# Shaping a nanobody against a DUF255 domain-containing protein

A tryptophan on a loop was the landmark of this site on the target, a DUF255 domain-containing protein from Flavobacteriales. Nothing here was measured: structures and binding effects alike were computed.

Target sequence: MRACVAWIVLLWALFGAQPATAQHDVDLEQWRAWYREAAASQTGSVMVGHMASDCGTCEGHPLSHGFLAVSNLMVADELWNPLEKIEIFNAWQPVLESAVAALPEHPDLALLRLGVQTHVPSILNYSNNTRADRLLVERALAQGHWSTDRIHAAFVRDFLMYLKSL

Starting nanobody: QVQLQESGGGSVQAGGSLRLSCVASGSSISSYIMDWYRQAPGKQRELVAGISRAGRLKYGDFVKGRFTISRDNAKNTVYLQMDSLKPEDTAVYYCAARVGRLLGDDEAYWGHGTQVTVSS

Computed backbone of the complex, before any changes:
Amino acid sequence: MRACVAWIVLLWALFGAQPATAQHDVDLEQWRAWYREAAASQTGSVMVGHMASDCGTCEGHPLSHGFLAVSNLMVADELWNPLEKIEIFNAWQPVLESAVAALPEHPDLALLRLGVQTHVPSILNYSNNTRADRLLVERALAQGHWSTDRIHAAFVRDFLMYLKSL
Amino acid sequence: QVQLQESGGGSVQAGGSLRLSCVASGSSISSYIMDWYRQAPGKQRELVAGISRAGRLKYGDFVKGRFTISRDNAKNTVYLQMDSLKPEDTAVYYCAARVGRLLGDDEAYWGHGTQVTVSS
């Protein structure tokens, strides 16, 4: 996989060296915005297009791999053929799990996996992490992880309230 | 809860064209994957065309480029343009609105149907 973030960094390199954390935070807010749009409108294919143009087939960053994986999993929601949906799930569920395994305490990845696991049918046997991921997301929200991204913090609160209504 | 009303059906000779409309009320179609299905007497209902919220398209194999689905979210309407009609296309055509799930049950709302009759 290729390093997606490198193209964004190239656009900003004209202003001197930027810390990787600061550049990563800017990309993350954009990825969150695309995820929110895709989740609200079931437009996973649009999000895939955005992620692909932003970084291509990403190398090296588990966070971007997690967003790419979820965007592809959301494409399955747009389809009609169950076999095509299963093919997408089998291709991209392991990518999401690999991203989480690389950054197991990252609240943005926990949120992504929680979203997938709460919406797949139980026969796919992919719901084992919902309690742990939910607790991690709740703690992160309370500790201000999303405090500088207020739109995403509101989205997370709304999602957690939705889960309580189930 | 969305309610769907089809119109534009009727009788046409083979080779002719019809344009079906499905007007939604109660909810915006921007929230749904919109499908057209058809059912001939004694046959199972089959997918004619579908359009996702992102614009992804699906057509039944029998369509072979003859039909075009489109949606106009501002008018809360989905269309089916049917060209080069054949007698085999004679059926009741249904509009459906559904919420897609990753391998879960889709919720679907159905219109009442509109008759299309293609005579030789």

Numbering ran sequentially along each chain, without an antibody scheme. That tryptophan, target W80, initially hydrogen-bonded to binder D35 and lay against binder I33, L47, R56, K58 and R98. Each variant was built on and compared with the reference, meaning the best design up to that point.

## The CDR3 and CDR2 loops

G100R replaced a CDR3 glycine whose backbone hydrogen-bonded to target Q42. The mutation compromised predicted affinity. No reliable binding arrangement emerged, possibly because a long side chain could not fit where the loop approached the target.

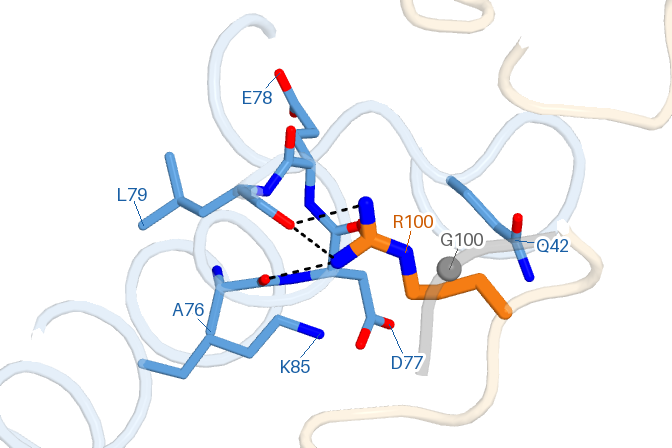
G100R beside target Q42, D77 and K85, with the old side chain gray, the new one orange and target residues blue. Here and below, any dashes link polar atoms that lie close in one sampled model; some don't hold up in repeat predictions, and the text doesn't count them.

L57R changed a CDR2 leucine that only grazed target W80. Swapping in arginine left a weaker predicted binder, with an uncertain placement. So marginal a contact did little to explain the loss; the leucine may have supported the nanobody's own structure.

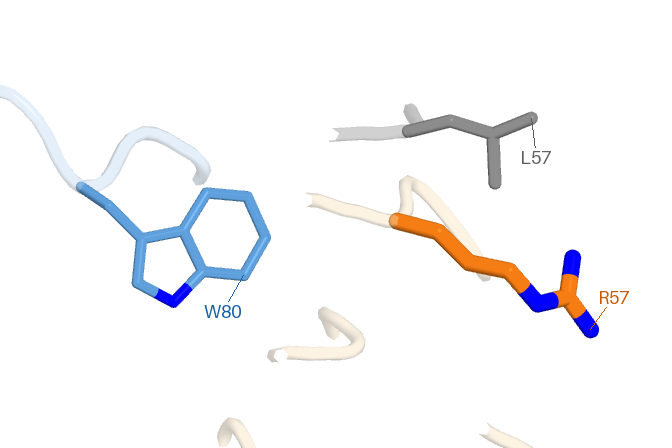
L57R shown with target W80.

R53Q shortened a CDR2 arginine that rested on target S41 and hydrogen-bonded to its backbone. For this binder, the change helped predicted binding, and it entered the reference. Glutamine kept both interactions and added a hydrogen bond to target Q42. An amide can donate and accept hydrogen bonds, which probably suited this polar patch.

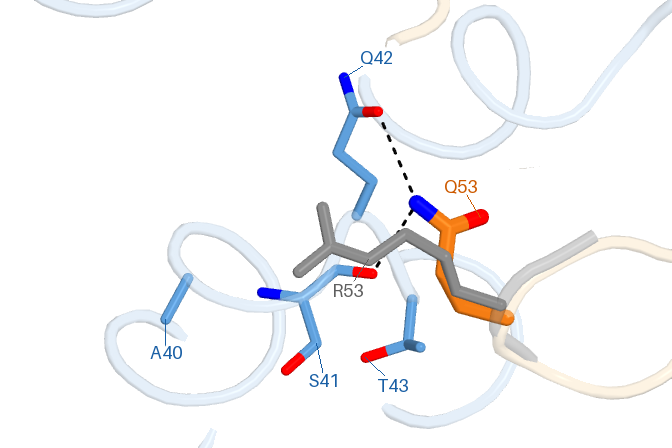
R53Q beside target S41, Q42 and T43.

R98I removed a CDR3 positive charge that sat near the like-charged target K85. The mutation severely compromised computed affinity, and the complex could not be modelled with confidence. Any relief of repulsion was apparently outweighed by some other role of the arginine.

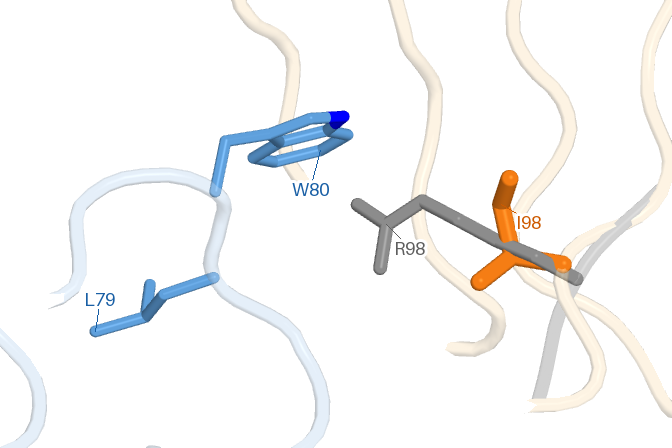
R98I laid onto the earlier design's pose, near target L79 and W80.

A54M enlarged a CDR2 alanine lying against target T43. With methionine swapped in, the nanobody was expected to bind more weakly. Its position on the target became unclear, perhaps because there was little room for the longer side chain.

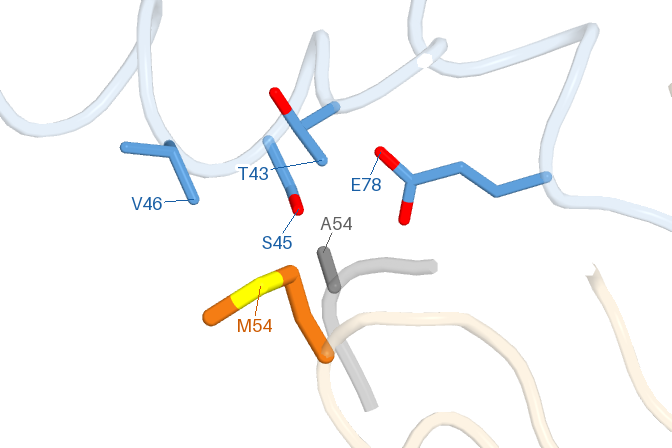
A54M among target T43, S45, V46 and E78.

## CDR1 and the base of CDR3

I29V trimmed a CDR1 residue that had no consistent contact with the target. This helped modelled binding and was carried forward with Q53. Valine made no lasting contact either, so the interface offered no explanation, though an effect on loop packing was possible.

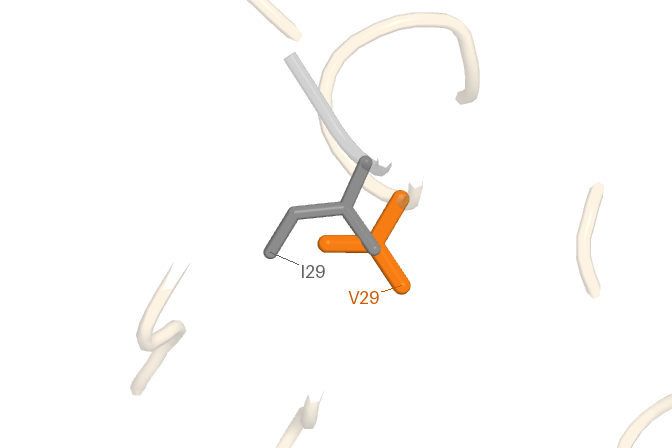
I29V, with no target residue close enough to be drawn.

R98H exchanged the CDR3 arginine, which in this reference just brushed target L79 and W80. The mutation sharply reduced predicted affinity and gave no dependable complex. Since neither isoleucine nor histidine could stand in, arginine's length or charge may have organized CDR3 in a way its sparse target contacts did not reveal.

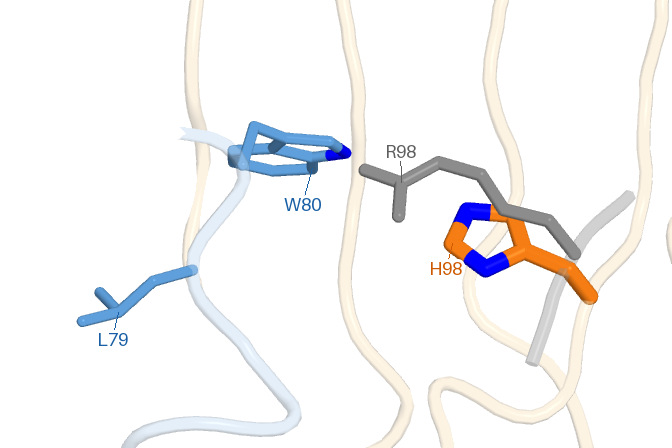
R98H near target L79 and W80.

## Around target E78 and W80

A54E put a negative charge where the binder's alanine touched target T43. Swapping in glutamate left a far weaker predicted binder, with no well-defined placement. Crowding was plausible, as with methionine, and repulsion from target E78 may have added to it.

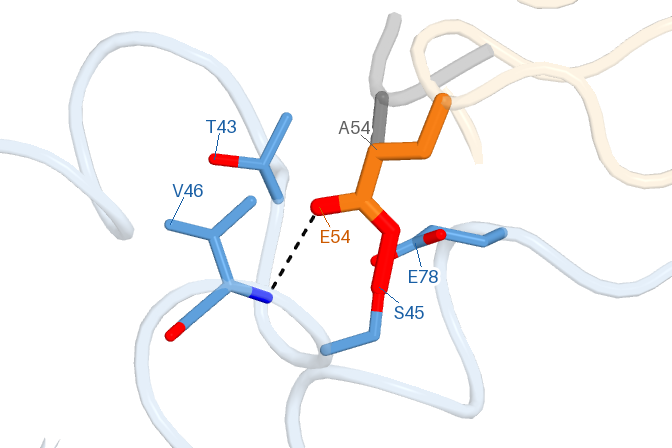
A54E among target T43, S45, V46 and E78.

S52N enlarged a CDR2 serine nestled against target E78. For this binder, it hindered computed binding. Asparagine hydrogen-bonded to the E78 backbone and touched both E78 and target W80. Binder S31 and Q53 found new contacts around target Q42 and T43, but Q53 lost its earlier bond to Q42, binder L47 left W80, and binder A54 left T43. The larger residue seemed to shift its neighbours at a net cost.

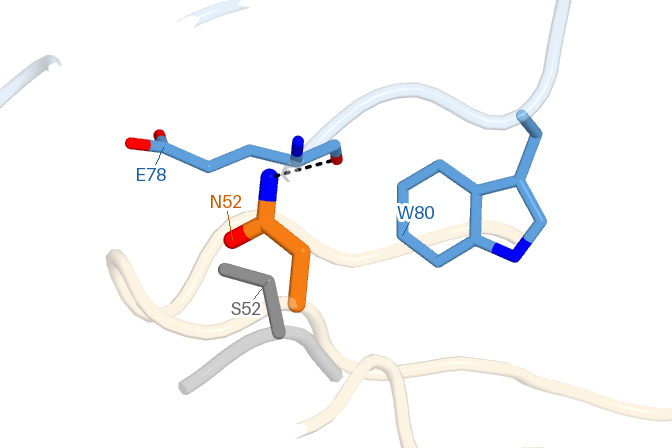
S52N beside target E78 and W80.

A54R placed a long, positive side chain at the alanine next to target T43. The mutation greatly compromised predicted affinity, and no trustworthy bound structure resulted. With neutral, negative and positive replacements all losing, size looked like the common problem.

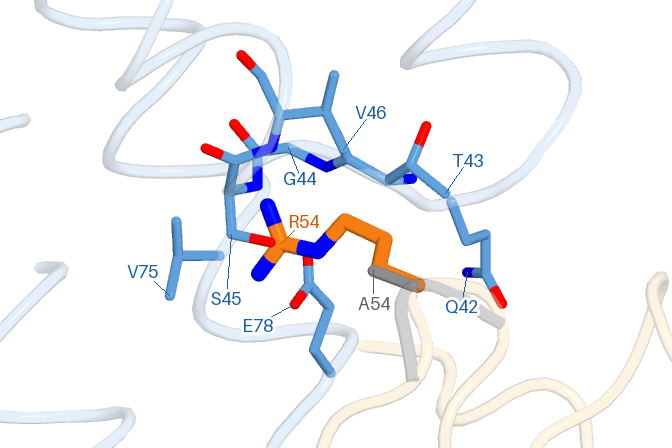
A54R laid onto the earlier design's pose, near target T43, S45, V46, V75 and E78.

R56I replaced a CDR2 arginine that formed a salt bridge with target E78 and leaned on target L79 and W80. Swapping in isoleucine produced a stronger predicted binder, which became the reference. Isoleucine fitted against target S45, E78, L79 and W80, while binder S52 gained a hydrogen bond to E78. Compact nonpolar packing may have been worth more than a flexible salt bridge, especially with serine giving the glutamate a polar partner.

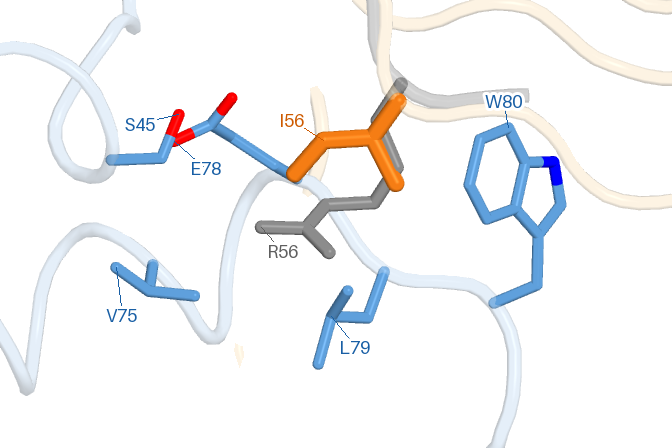
R56I beside target S45, E78, L79 and W80.

I33T made a CDR1 residue lying across target E78 and W80 smaller and more polar. The change hindered modelled binding. Threonine still reached W80 but no longer E78, and binder Q53 stopped resting against target Q42. Isoleucine's nonpolar bulk probably filled this space better.

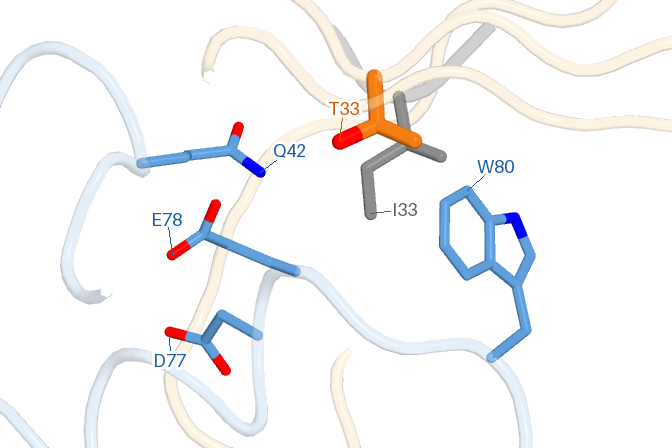
I33T near target Q42, D77, E78 and W80.

## Between target Q42 and E78

Q53Y introduced an aromatic ring where the binder's glutamine touched target S41 and Q42 and hydrogen-bonded to the latter. The mutation heavily compromised computed affinity. Tyrosine still bonded to Q42 but traded S41 for target E78, to which the backbone of binder A54 also gained a bond. Meanwhile, binder G100 lost its bond to Q42, suggesting that the ring disturbed the fit of CDR3.

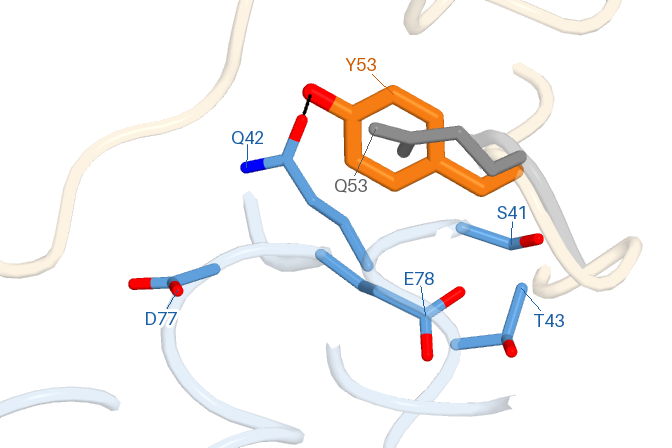
Q53Y beside target S41, Q42 and E78.

A54G removed the binder methyl group that sat against target T43. Swapping in glycine left a much stronger predicted binder, and the mutation was kept. The backbone of G54 hydrogen-bonded to target E78, and binder D105 gained a salt bridge with target K85. Glycine's small size and backbone freedom probably allowed a closer fit, consistent with the losses from every larger residue tried here.

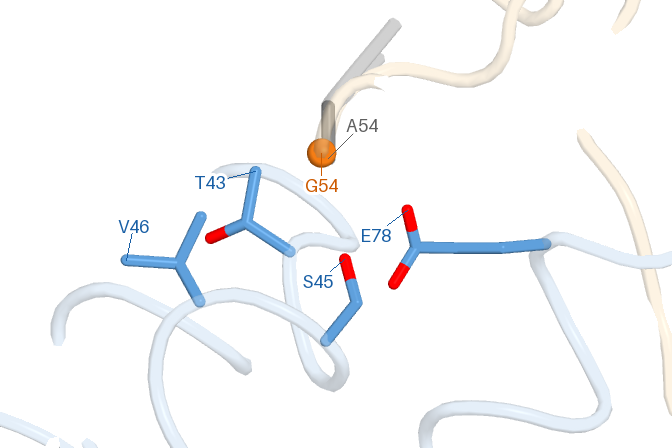
A54G among target T43, S45, V46 and E78.

Q53L put a similarly sized hydrocarbon in place of the glutamine that touched and hydrogen-bonded to target Q42. For this binder, it badly hindered predicted binding. Leucine kept the contact but could not form the bond. Although binder R98 gained a bond to the backbone of target L79, binder L102 lost target K85 and F89, and the D105 salt bridge disappeared. Taken with arginine and tyrosine, this suggested that the position needed both modest size and polarity.

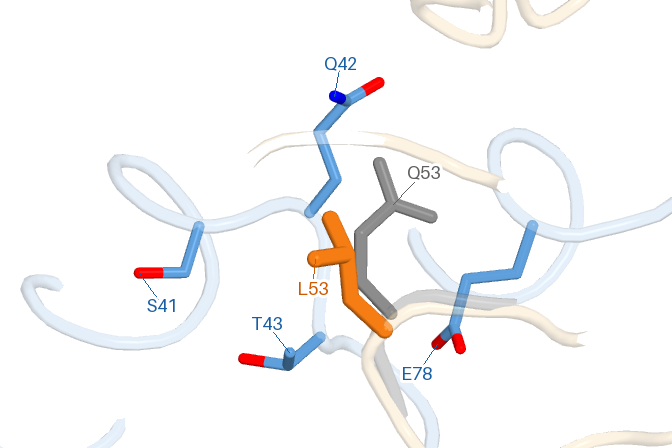
Q53L beside target S41, Q42, T43 and E78.

G100N added an amide side chain to the CDR3 glycine, whose backbone bonded to target Q42. The mutation lowered expected affinity. Asparagine instead lay against target D77 and bonded to the backbones of D77 and target L79, while binder R101 lost its bond to target K85 and binder L102 came away from K85 and target F89. As with arginine, a side chain here probably displaced the loop.

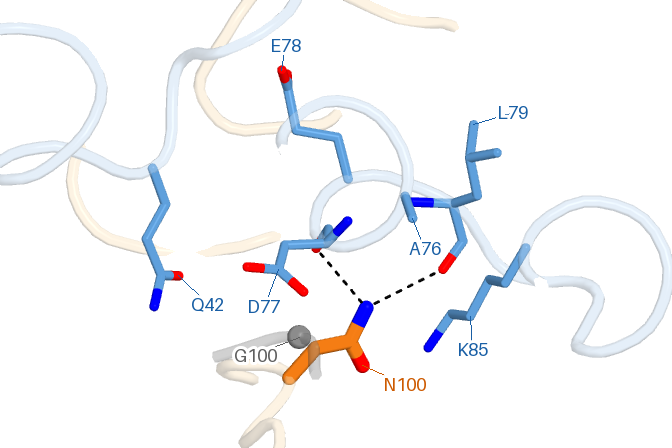
G100N near target Q42, D77, L79 and K85.

S52T added a methyl group to the serine that touched and hydrogen-bonded to target E78. With threonine swapped in, the nanobody was predicted to bind far more weakly. Threonine kept those interactions and reached target W80, as did binder R98, while binder Q53 bonded to the backbone of target S41. However, binder G54 lost its bond to E78, binder I56 left target L79, and the D105 salt bridge broke. Like asparagine, threonine seemed too bulky to leave its neighbours in place.

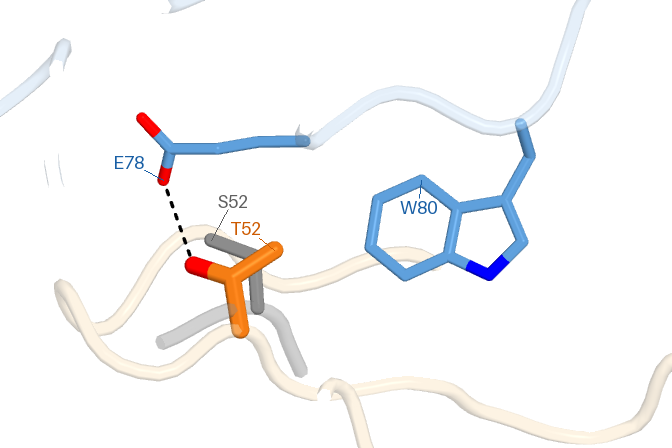
S52T beside target E78 and W80.

## The whole interface

The best design overall combined I29V, R53Q, A54G and R56I. It was predicted to bind far better than the starting nanobody, with a confidently modelled interface.

Final sequence: QVQLQESGGGSVQAGGSLRLSCVASGSSVSSYIMDWYRQAPGKQRELVAGISQGGILKYGDFVKGRFTISRDNAKNTVYLQMDSLKPEDTAVYYCAARVGRLLGDDEAYWGHGTQVTVSS

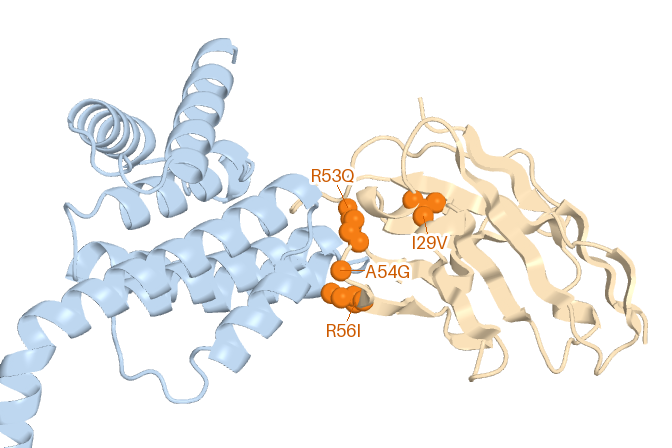
The final complex, with the target pale blue, the binder pale orange and side chains that differ from the start as orange spheres.

The predictions favored a binder that surrounded target W80 with the nonpolar surfaces of I33, L47, I56 and K58, plus a hydrogen bond from D35. At target E78, they favored a small hydroxyl at binder position 52 and glycine at 54. Target Q42 was best met by glutamine at binder position 53 and the bare backbone of G100.

In CDR3, L102 and L103 covered a hydrophobic target patch of I86, F89, V120, P121 and L124, while binder D105 and the backbone of R101 held target K85, although none of these positions was varied. The predictions also favored valine at binder position 29 and keeping L57 and R98, despite their scant contact in the final complex.

The things to avoid, on these predictions, were extra bulk at binder positions 52, 54 and 100, an aromatic or purely nonpolar residue at 53, and a smaller polar one at 33. Added contacts often failed to pay when neighbouring residues lost theirs.